# A helical minibinder against a Rieske protein

The target was a Rieske (2Fe-2S) protein from Fluviicola sp., a member of a family known for electron transfer.

Target sequence, possibly a single domain: MDLDRRAFIRKSCLACASIAGIGVLSTLVQSCSPLVSLKVTPEQGFLNVPLSHFTETNKLVLLKNYEALDFDIAVVQLAGNQYKAFQMQCTHVANNPLVATKNGFFCNTHGSAFGFDGQVTNSPAKRPLKEYQLEITSEIIKVKL

The starting design, an 80-residue minibinder: SIEALIRRVEREAAERARGFEHIPQMIRIFLRRIRRKLAAGPSEEERRRMREKLLELLEMLKTLRENPQEFAERLNRIMQ

Predicted complex (target, then binder):
């Protein structure tokens, strides 16, 4: 019997709105990738994320806990099966959450943007996103809080 | 009471911030911080300041949709 501790998966489509561009190329790629969000509970200073959430079509998982986290944590799979975890807080002005986009992360307050590697891609932010340390096993990523 | 004001902010935000993604998160962070301060046994002066901030946020919500950027900037200031 499964317990109520299973993570909630929230799907959203970030890429579909741009289909109206070039008609010839639209038959090649225009698919929506759902945004995966997990409700997580810290255990002894770590958030545990099953590696199975990362697939050929999903390279980003948002970790959520309204009670334990002020800001979501984005866990991204980069090239070479490298993983990084970022705080979804803008580095321009504190207390501004980020939203995920097809190209990275965006702050709606002043338009700062960041790539999936956490680096600034649009001002006024000047510093990369806060990064969390990871411990990776064969099946789980542990995000150190 | 401060808890009654928090619940009123939650109700108003659920209606007036519908359709925004980042603004409900900012409000939740603010309210969580107020609840933590309330649990820590604040002085009467601290309680008065908390009440003033909650009342200001209620007023700000009335015009959120007219200028969401100004709302976010004002909320950042009261979160200081």
């Amino acid at each position: 019997m499964d317990l109520d501790r299973r993570a909630f998966i929230r799907k959203s489509c970030l890429a579909c709105a741009s289909i109206a561009g070039i008609g010839v190329l639209s038959t090649l790629v225009q698919s929506c990738s759902p945004l995966v969000s997990l409700k997580v509970t810290p255990e002894q200073g770590f958030l545990n994320v099953p590696l199975s959430h990362f697939t050929e079509t999903n390279k980003l998982v948002l970790l959520k806990n309204y009670e334990a986290l002020d800001f979501d944590i984005a866990v991204v799979q980069l090239a070479g099966n490298q993983y990084k975890a970022f705080q979804m807080q803008c580095t321009h002005v504190a207390n501004n959450p980020l939203v995920a986009t097809k190209n990275g992360f965006f702050c709606n307050t002043h338009g700062s943007a960041f790539g999936f590697d956490g680096q600034v891609t649009n001002s006024p932010a000047k510093r990369p996103l806060k990064e969390y340390q990871l411990e990776i096993t064969s099946e789980i990523i542990k995000v150190k809080l | 009471s401060i808890e009654a004001l928090i619940r009123r902010v939650e109700r108003e935000a659920a209606e007036r911030a519908r359709g925004f993604e980042h603004i409900p998160q900012m409000i939740r962070i603010f309210l969580r911080r107020i609840r933590r301060k309330l649990a820590a046994g604040p002085s009467e002066e601290e309680r008065r300041r908390m009440r003033e901030k909650l009342l200001e946020l209620l007023e700000m919500l009335k015009t959120l949709r007219e200028n969401p950027q100004e709302f976010a900037e004002r909320l950042n200031r009261i979160m200081q």

The site lay in target loops spanning Y66 to D72, V93 to V99 and N108 to H110. It combined acidic and neutral polar groups with the nonpolar surfaces of F71 and P97. The binder faced it mainly with helices 2 and 4.

All structures and outcomes here were predicted computationally, and none was tested by experiment. Each step altered the working design, the best found up to that point, and was judged against it.

## 1. A72→Y + N76→V

Together, A72→Y + N76→V in helix 4 gave a large predicted loss. Binder A72 had grazed target T109, and N76 had hydrogen-bonded to target N96. The variant could not be placed reliably. Valine cannot make that side-chain bond and tyrosine needs more room, so either could have been responsible.

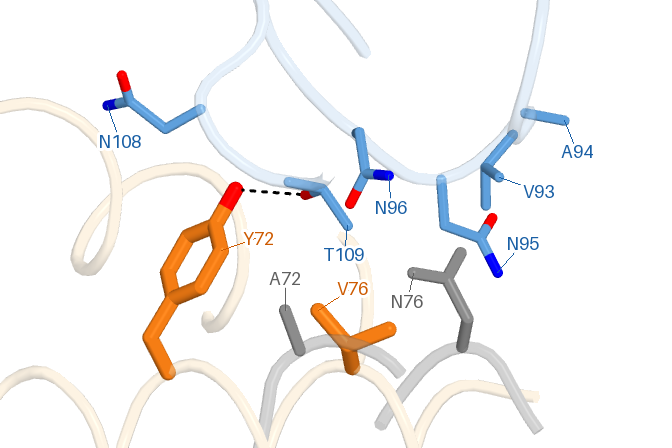
A72→Y + N76→V near target N96 and T109, with old side chains gray, new ones orange and target residues blue. Here and below, any dashes link polar atoms that lie close in one sampled model; the discussion ignores those that don't recur across predictions.

## 2. N76→H

With N76→H alone, the design came out far behind in the prediction. No dependable binding arrangement emerged. Histidine can form hydrogen bonds, but its ring probably could not match the fit of the smaller amide against target N96.

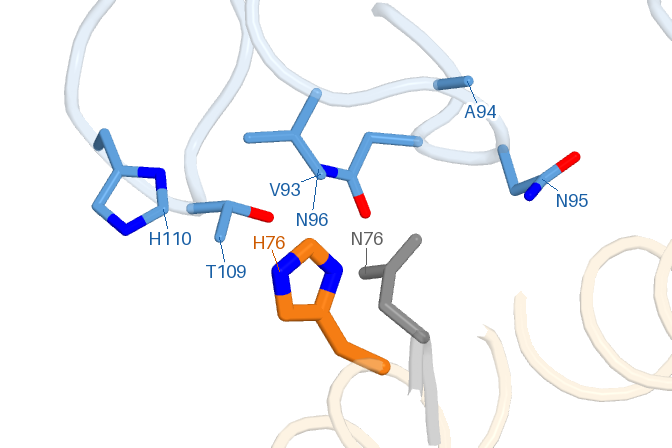
N76→H near target N95 and N96.

## 3. I29→K

The helix 2 variant I29→K was predicted to bind far worse. Isoleucine had rested against target D70 and F71, whereas lysine left the binder's placement uncertain. Despite the nearby acid, this spot appeared to need nonpolar packing.

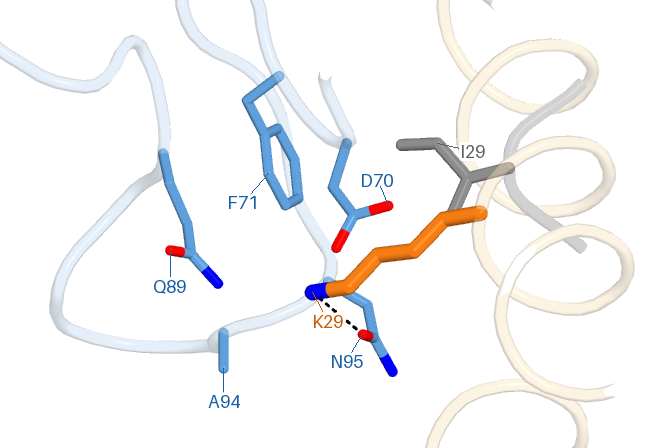
I29→K beside target D70 and F71.

## 4. R33→A

R33→A in helix 2 brought a predicted loss. Arginine had linked two target loops through a salt bridge to D70 and a hydrogen bond to N95. Alanine can supply neither, which may explain why no convincing complex was modelled.

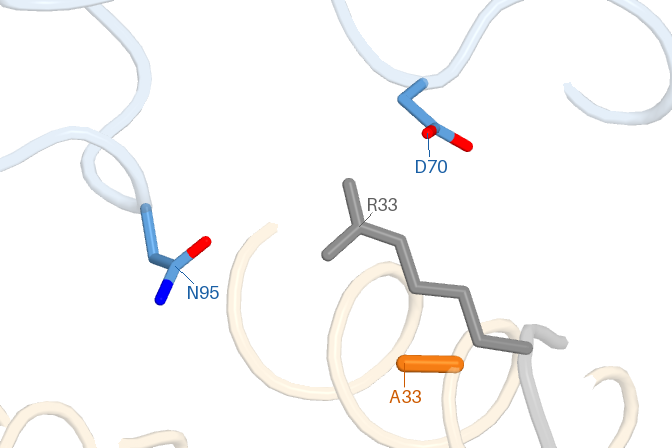
R33→A with target D70 and N95.

## 5. I29→V

The conservative substitution I29→V came out behind in the prediction. Although valine retained the branched, nonpolar character, the docking became uncertain. Isoleucine's extra carbon may have helped fill the space against target D70 and F71.

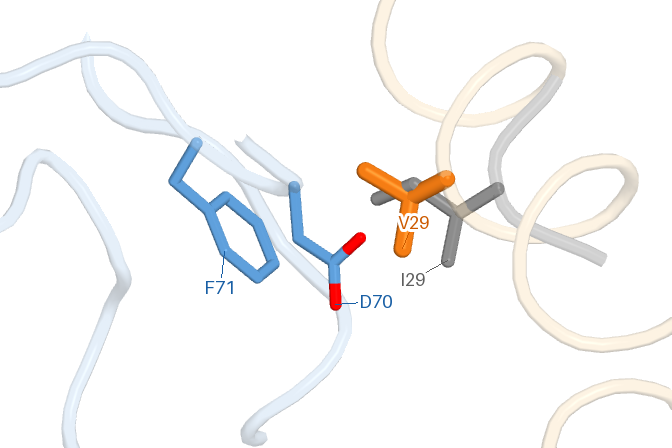
I29→V beside target D70 and F71.

## 6. E21→L

E21→L, in the loop before helix 2, left the prediction essentially unchanged and was not kept. Leucine lay against target V99 as glutamate had, and binder H22 gained contact with target P97. A more hydrophobic side chain apparently offered no net advantage.

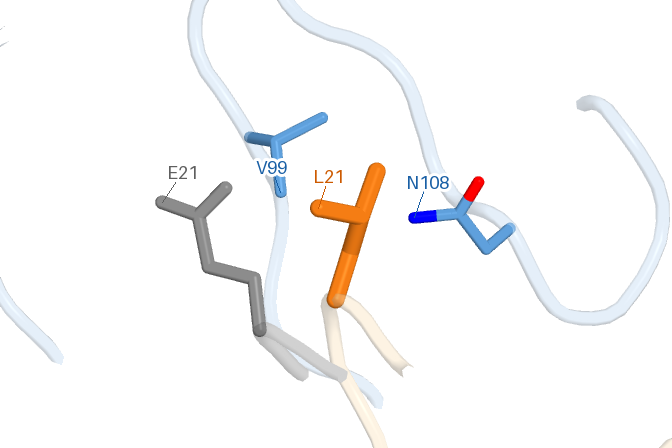
E21→L near target V99 and N108.

## 7. R32→Y + Q69→Y

The pair R32→Y + Q69→Y was predicted to bind much worse. In helix 2, R32 had packed against target E67, bonded to its backbone and formed a salt bridge with target D70. In helix 4, Q69 had bonded to the backbone of target T109. The variant had no trustworthy placement; losing the positive charge was a plausible cause, but the substitutions were not separated.

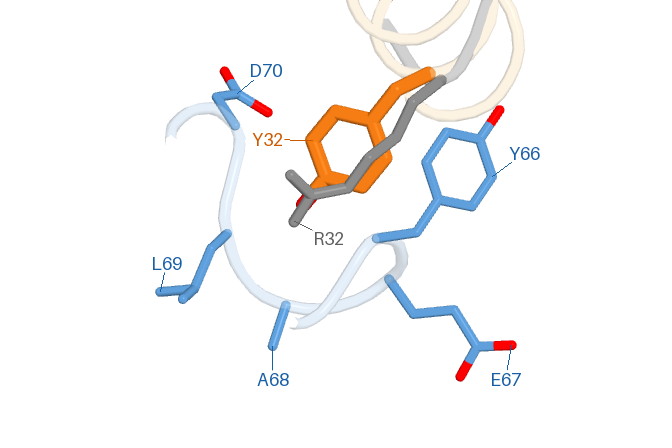
R32→Y near target E67 and D70, with the variant superimposed on the earlier design's pose.

## 8. I29→R + E73→K

I29→R + E73→K produced a large predicted loss. It put a charge where isoleucine had met target D70 and F71, and reversed the helix 4 charge that had hydrogen-bonded to target H110. The binding arrangement was left unresolved. This agreed with step 3, although either substitution could have contributed.

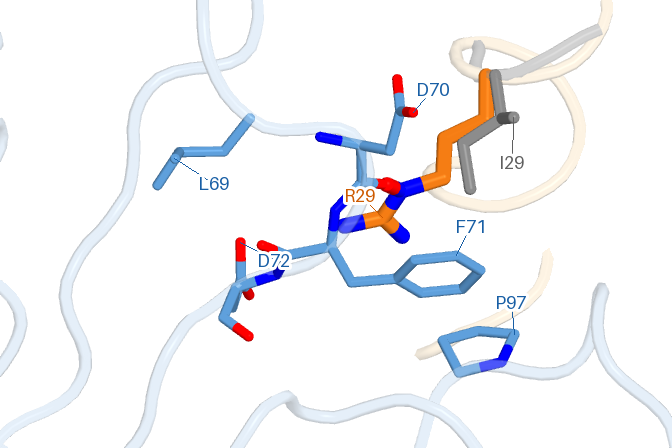
I29→R among target D70, F71 and P97.

## 9. H22→Y + Q25→L

After H22→Y + Q25→L, early in helix 2, the design came out behind in the prediction. Binder H22 had leaned on target N108, and Q25 on target P97. Added bulk or lost polarity might have mattered, but without a reliable complex the cause remained open.

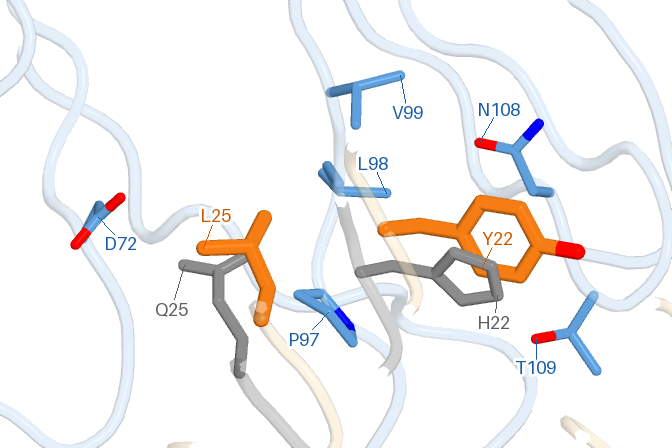
H22→Y + Q25→L near target P97 and N108.

## 10. H22→S + Q69→R

H22→S + Q69→R gave a predicted gain, and both entered the working design. Serine replaced histidine's packing against target N108 with a hydrogen bond. Arginine gave up glutamine's backbone bond and only brushed target T109 and H110, while binder A72 settled against target T109. The small hydroxyl side chain may have suited the target's amide better, though neither substitution was tested alone.

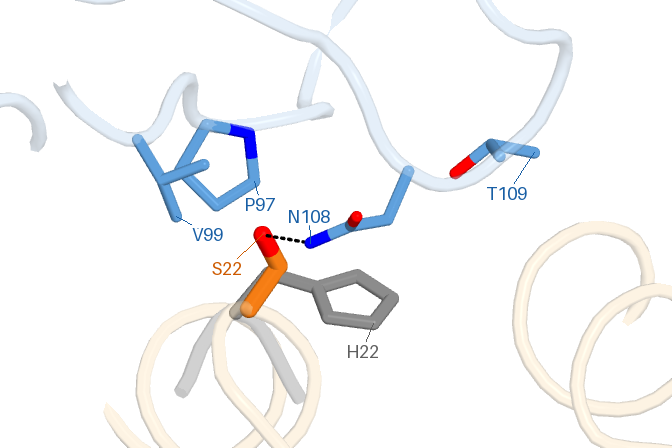
H22→S near target P97 and N108.

## 11. E21→A

E21→A finished about level in the prediction and was set aside. Alanine scarcely reached target V99 and N108, while binder S22 picked up contact with target P97. As in step 6, the identity of this loop residue seemed to matter little.

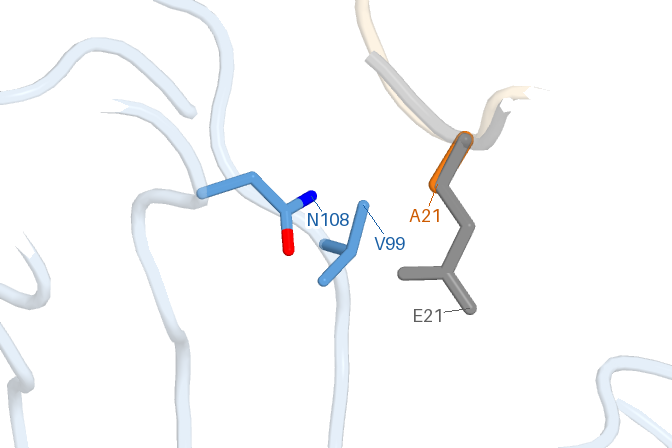
E21→A beside target V99 and N108.

## 12. A72→M

The A72→M variant was predicted to bind worse. Alanine had sat against target T109, but methionine made only glancing contact with target N96 and T109, and binder E73 lost its bond to target H110. The longer side chain may have shifted helix 4.

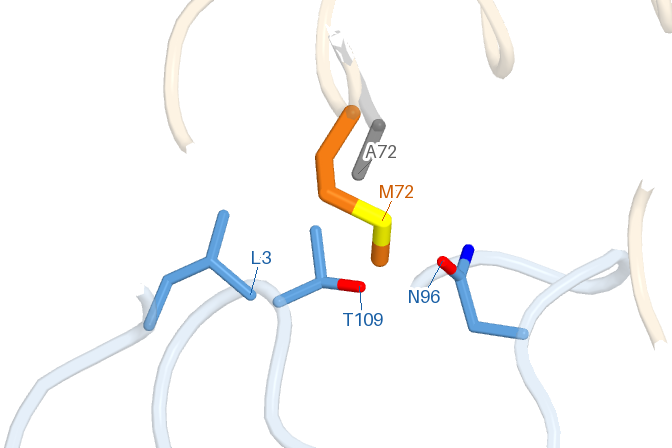
A72→M near target N96 and T109, with the old binder superimposed on the new pose.

## 13. R33→W

R33→W led to a predicted loss. Tryptophan made no lasting contact in place of arginine's links to target D70 and N95. Taken with step 4, this suggested that the position needed arginine's charge and hydrogen-bonding reach, which bulk could not replace.

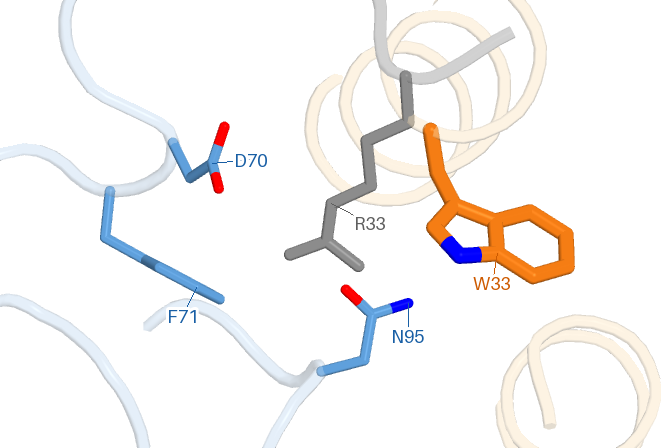
R33→W with target D70, F71 and N95.

## 14. E73→D

With E73→D, the variant came out ahead in the prediction and became the working design. Aspartate kept the hydrogen bond to target H110. Binder N76 gained bonds to the backbone and side chain of target N95, and binder S22 met target P97. The shorter acid may have let helix 4 sit closer.

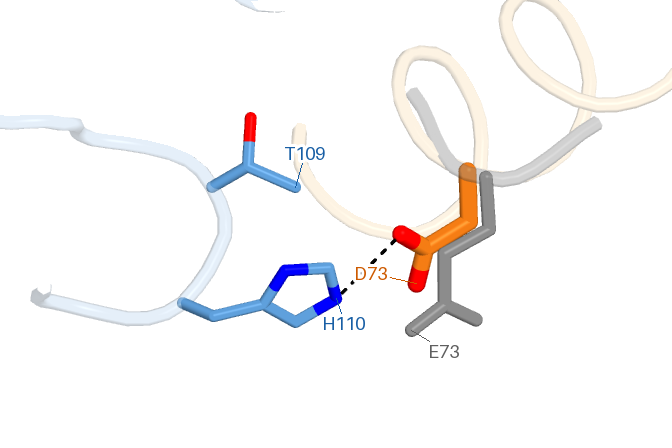
E73→D beside target T109 and H110.

## 15. Q25→Y + L58→A

Q25→Y + L58→A was predicted to bind worse. Tyrosine stayed against target P97 but exchanged glutamine's bond to the target D70 backbone for packing and hydrogen bonds with target D72. Binder R36 gained a salt bridge to target D70, while binder S22 left target P97. Position 58, in helix 3, made no persistent target contact in either form. The contacts did not readily explain the loss; removing leucine might have weakened the binder's own fold.

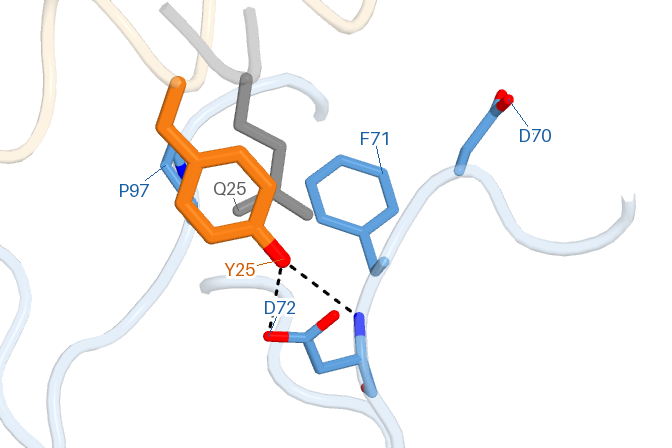
Q25→Y among target D70, D72 and P97.

## 16. R69→T + A72→Y

For R69→T + A72→Y, the result was a large predicted loss. Binder R69 had by then packed against target T109, a contact threonine did not keep. Tyrosine pressed against target N108 and T109, but binder N76 lost its packing and bonds with target N95. Crowding at binder position 72 would fit steps 1 and 12, although the threonine could also have contributed.

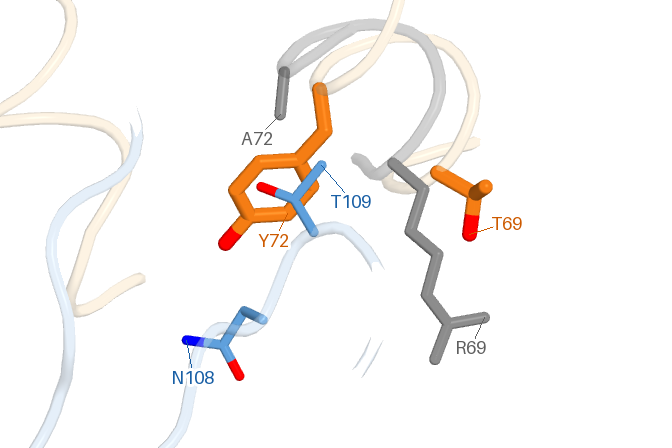
R69→T + A72→Y near target N108 and T109.

## 17. E3→L + R36→L

E3→L + R36→L came out ahead in the prediction, and both were kept. Position 3, in helix 1, had no sustained target contact before or after. In helix 2, R36 had only skimmed target E67 and D70, and leucine held neither contact. Binder R32 also lost a bond to the target Y66 backbone. The contacts did not account for the gain, which may have arisen within the binder's helices.

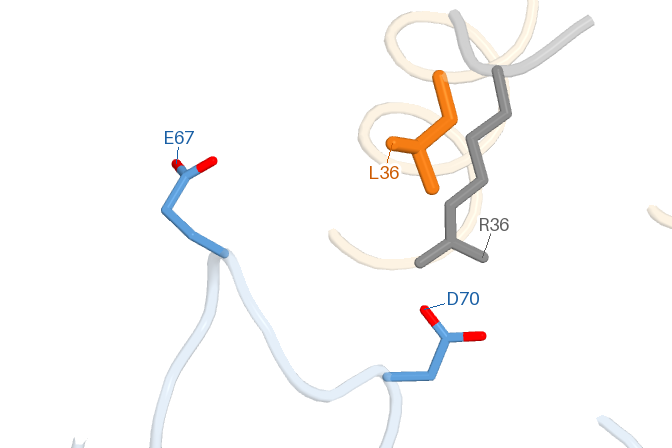
R36→L near target E67 and D70.

## The resulting design

The best design overall carried E3→L + H22→S + R36→L + Q69→R + E73→D. It was predicted to bind far better than the start, with a confidently modelled interface.

Final sequence: SILALIRRVEREAAERARGFESIPQMIRIFLRRIRLKLAAGPSEEERRRMREKLLELLEMLKTLRENPREFADRLNRIMQ

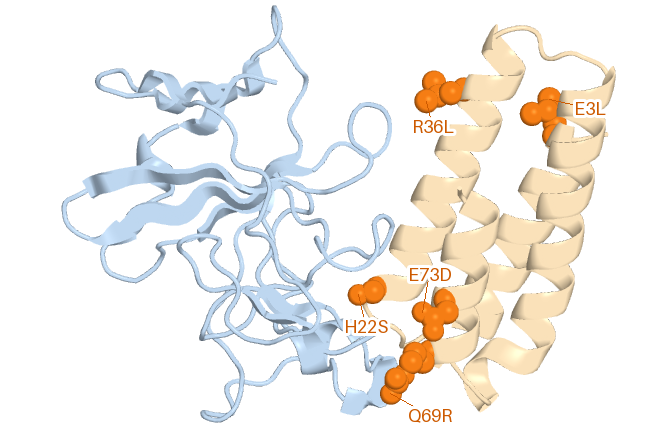
The final complex, with the target pale blue, the binder pale orange and side chains that differ from the start as orange spheres.

## What the target wanted from a binder

On helix 2, the predictions favored isoleucine at 29 against target F71, with arginines at 32 and 33 pairing with target D70 and bonding to neighboring groups. The favored design also had a small hydroxyl at 22 for target N108 and glutamine at 25 for the target D70 backbone. Binder M26 and R28 covered target P97 and Y66, respectively, but were never varied.

On helix 4, they favored a small residue at 72, a short acid at 73 for target H110, and asparagine at 76 for target N95 and N96. Binder position 21 was tolerant, while the separate effects of binder positions 3, 22, 25, 32, 36 and 69 remained unknown.

The predictions weighed against shortening binder position 29 or making it positive, replacing arginine at 33, and adding bulk at 72 or 76. Every variant that introduced an aromatic ring fell behind, though often with a second substitution. Overall, they favored a compact nonpolar contact surrounded by polar side chains of well-matched length.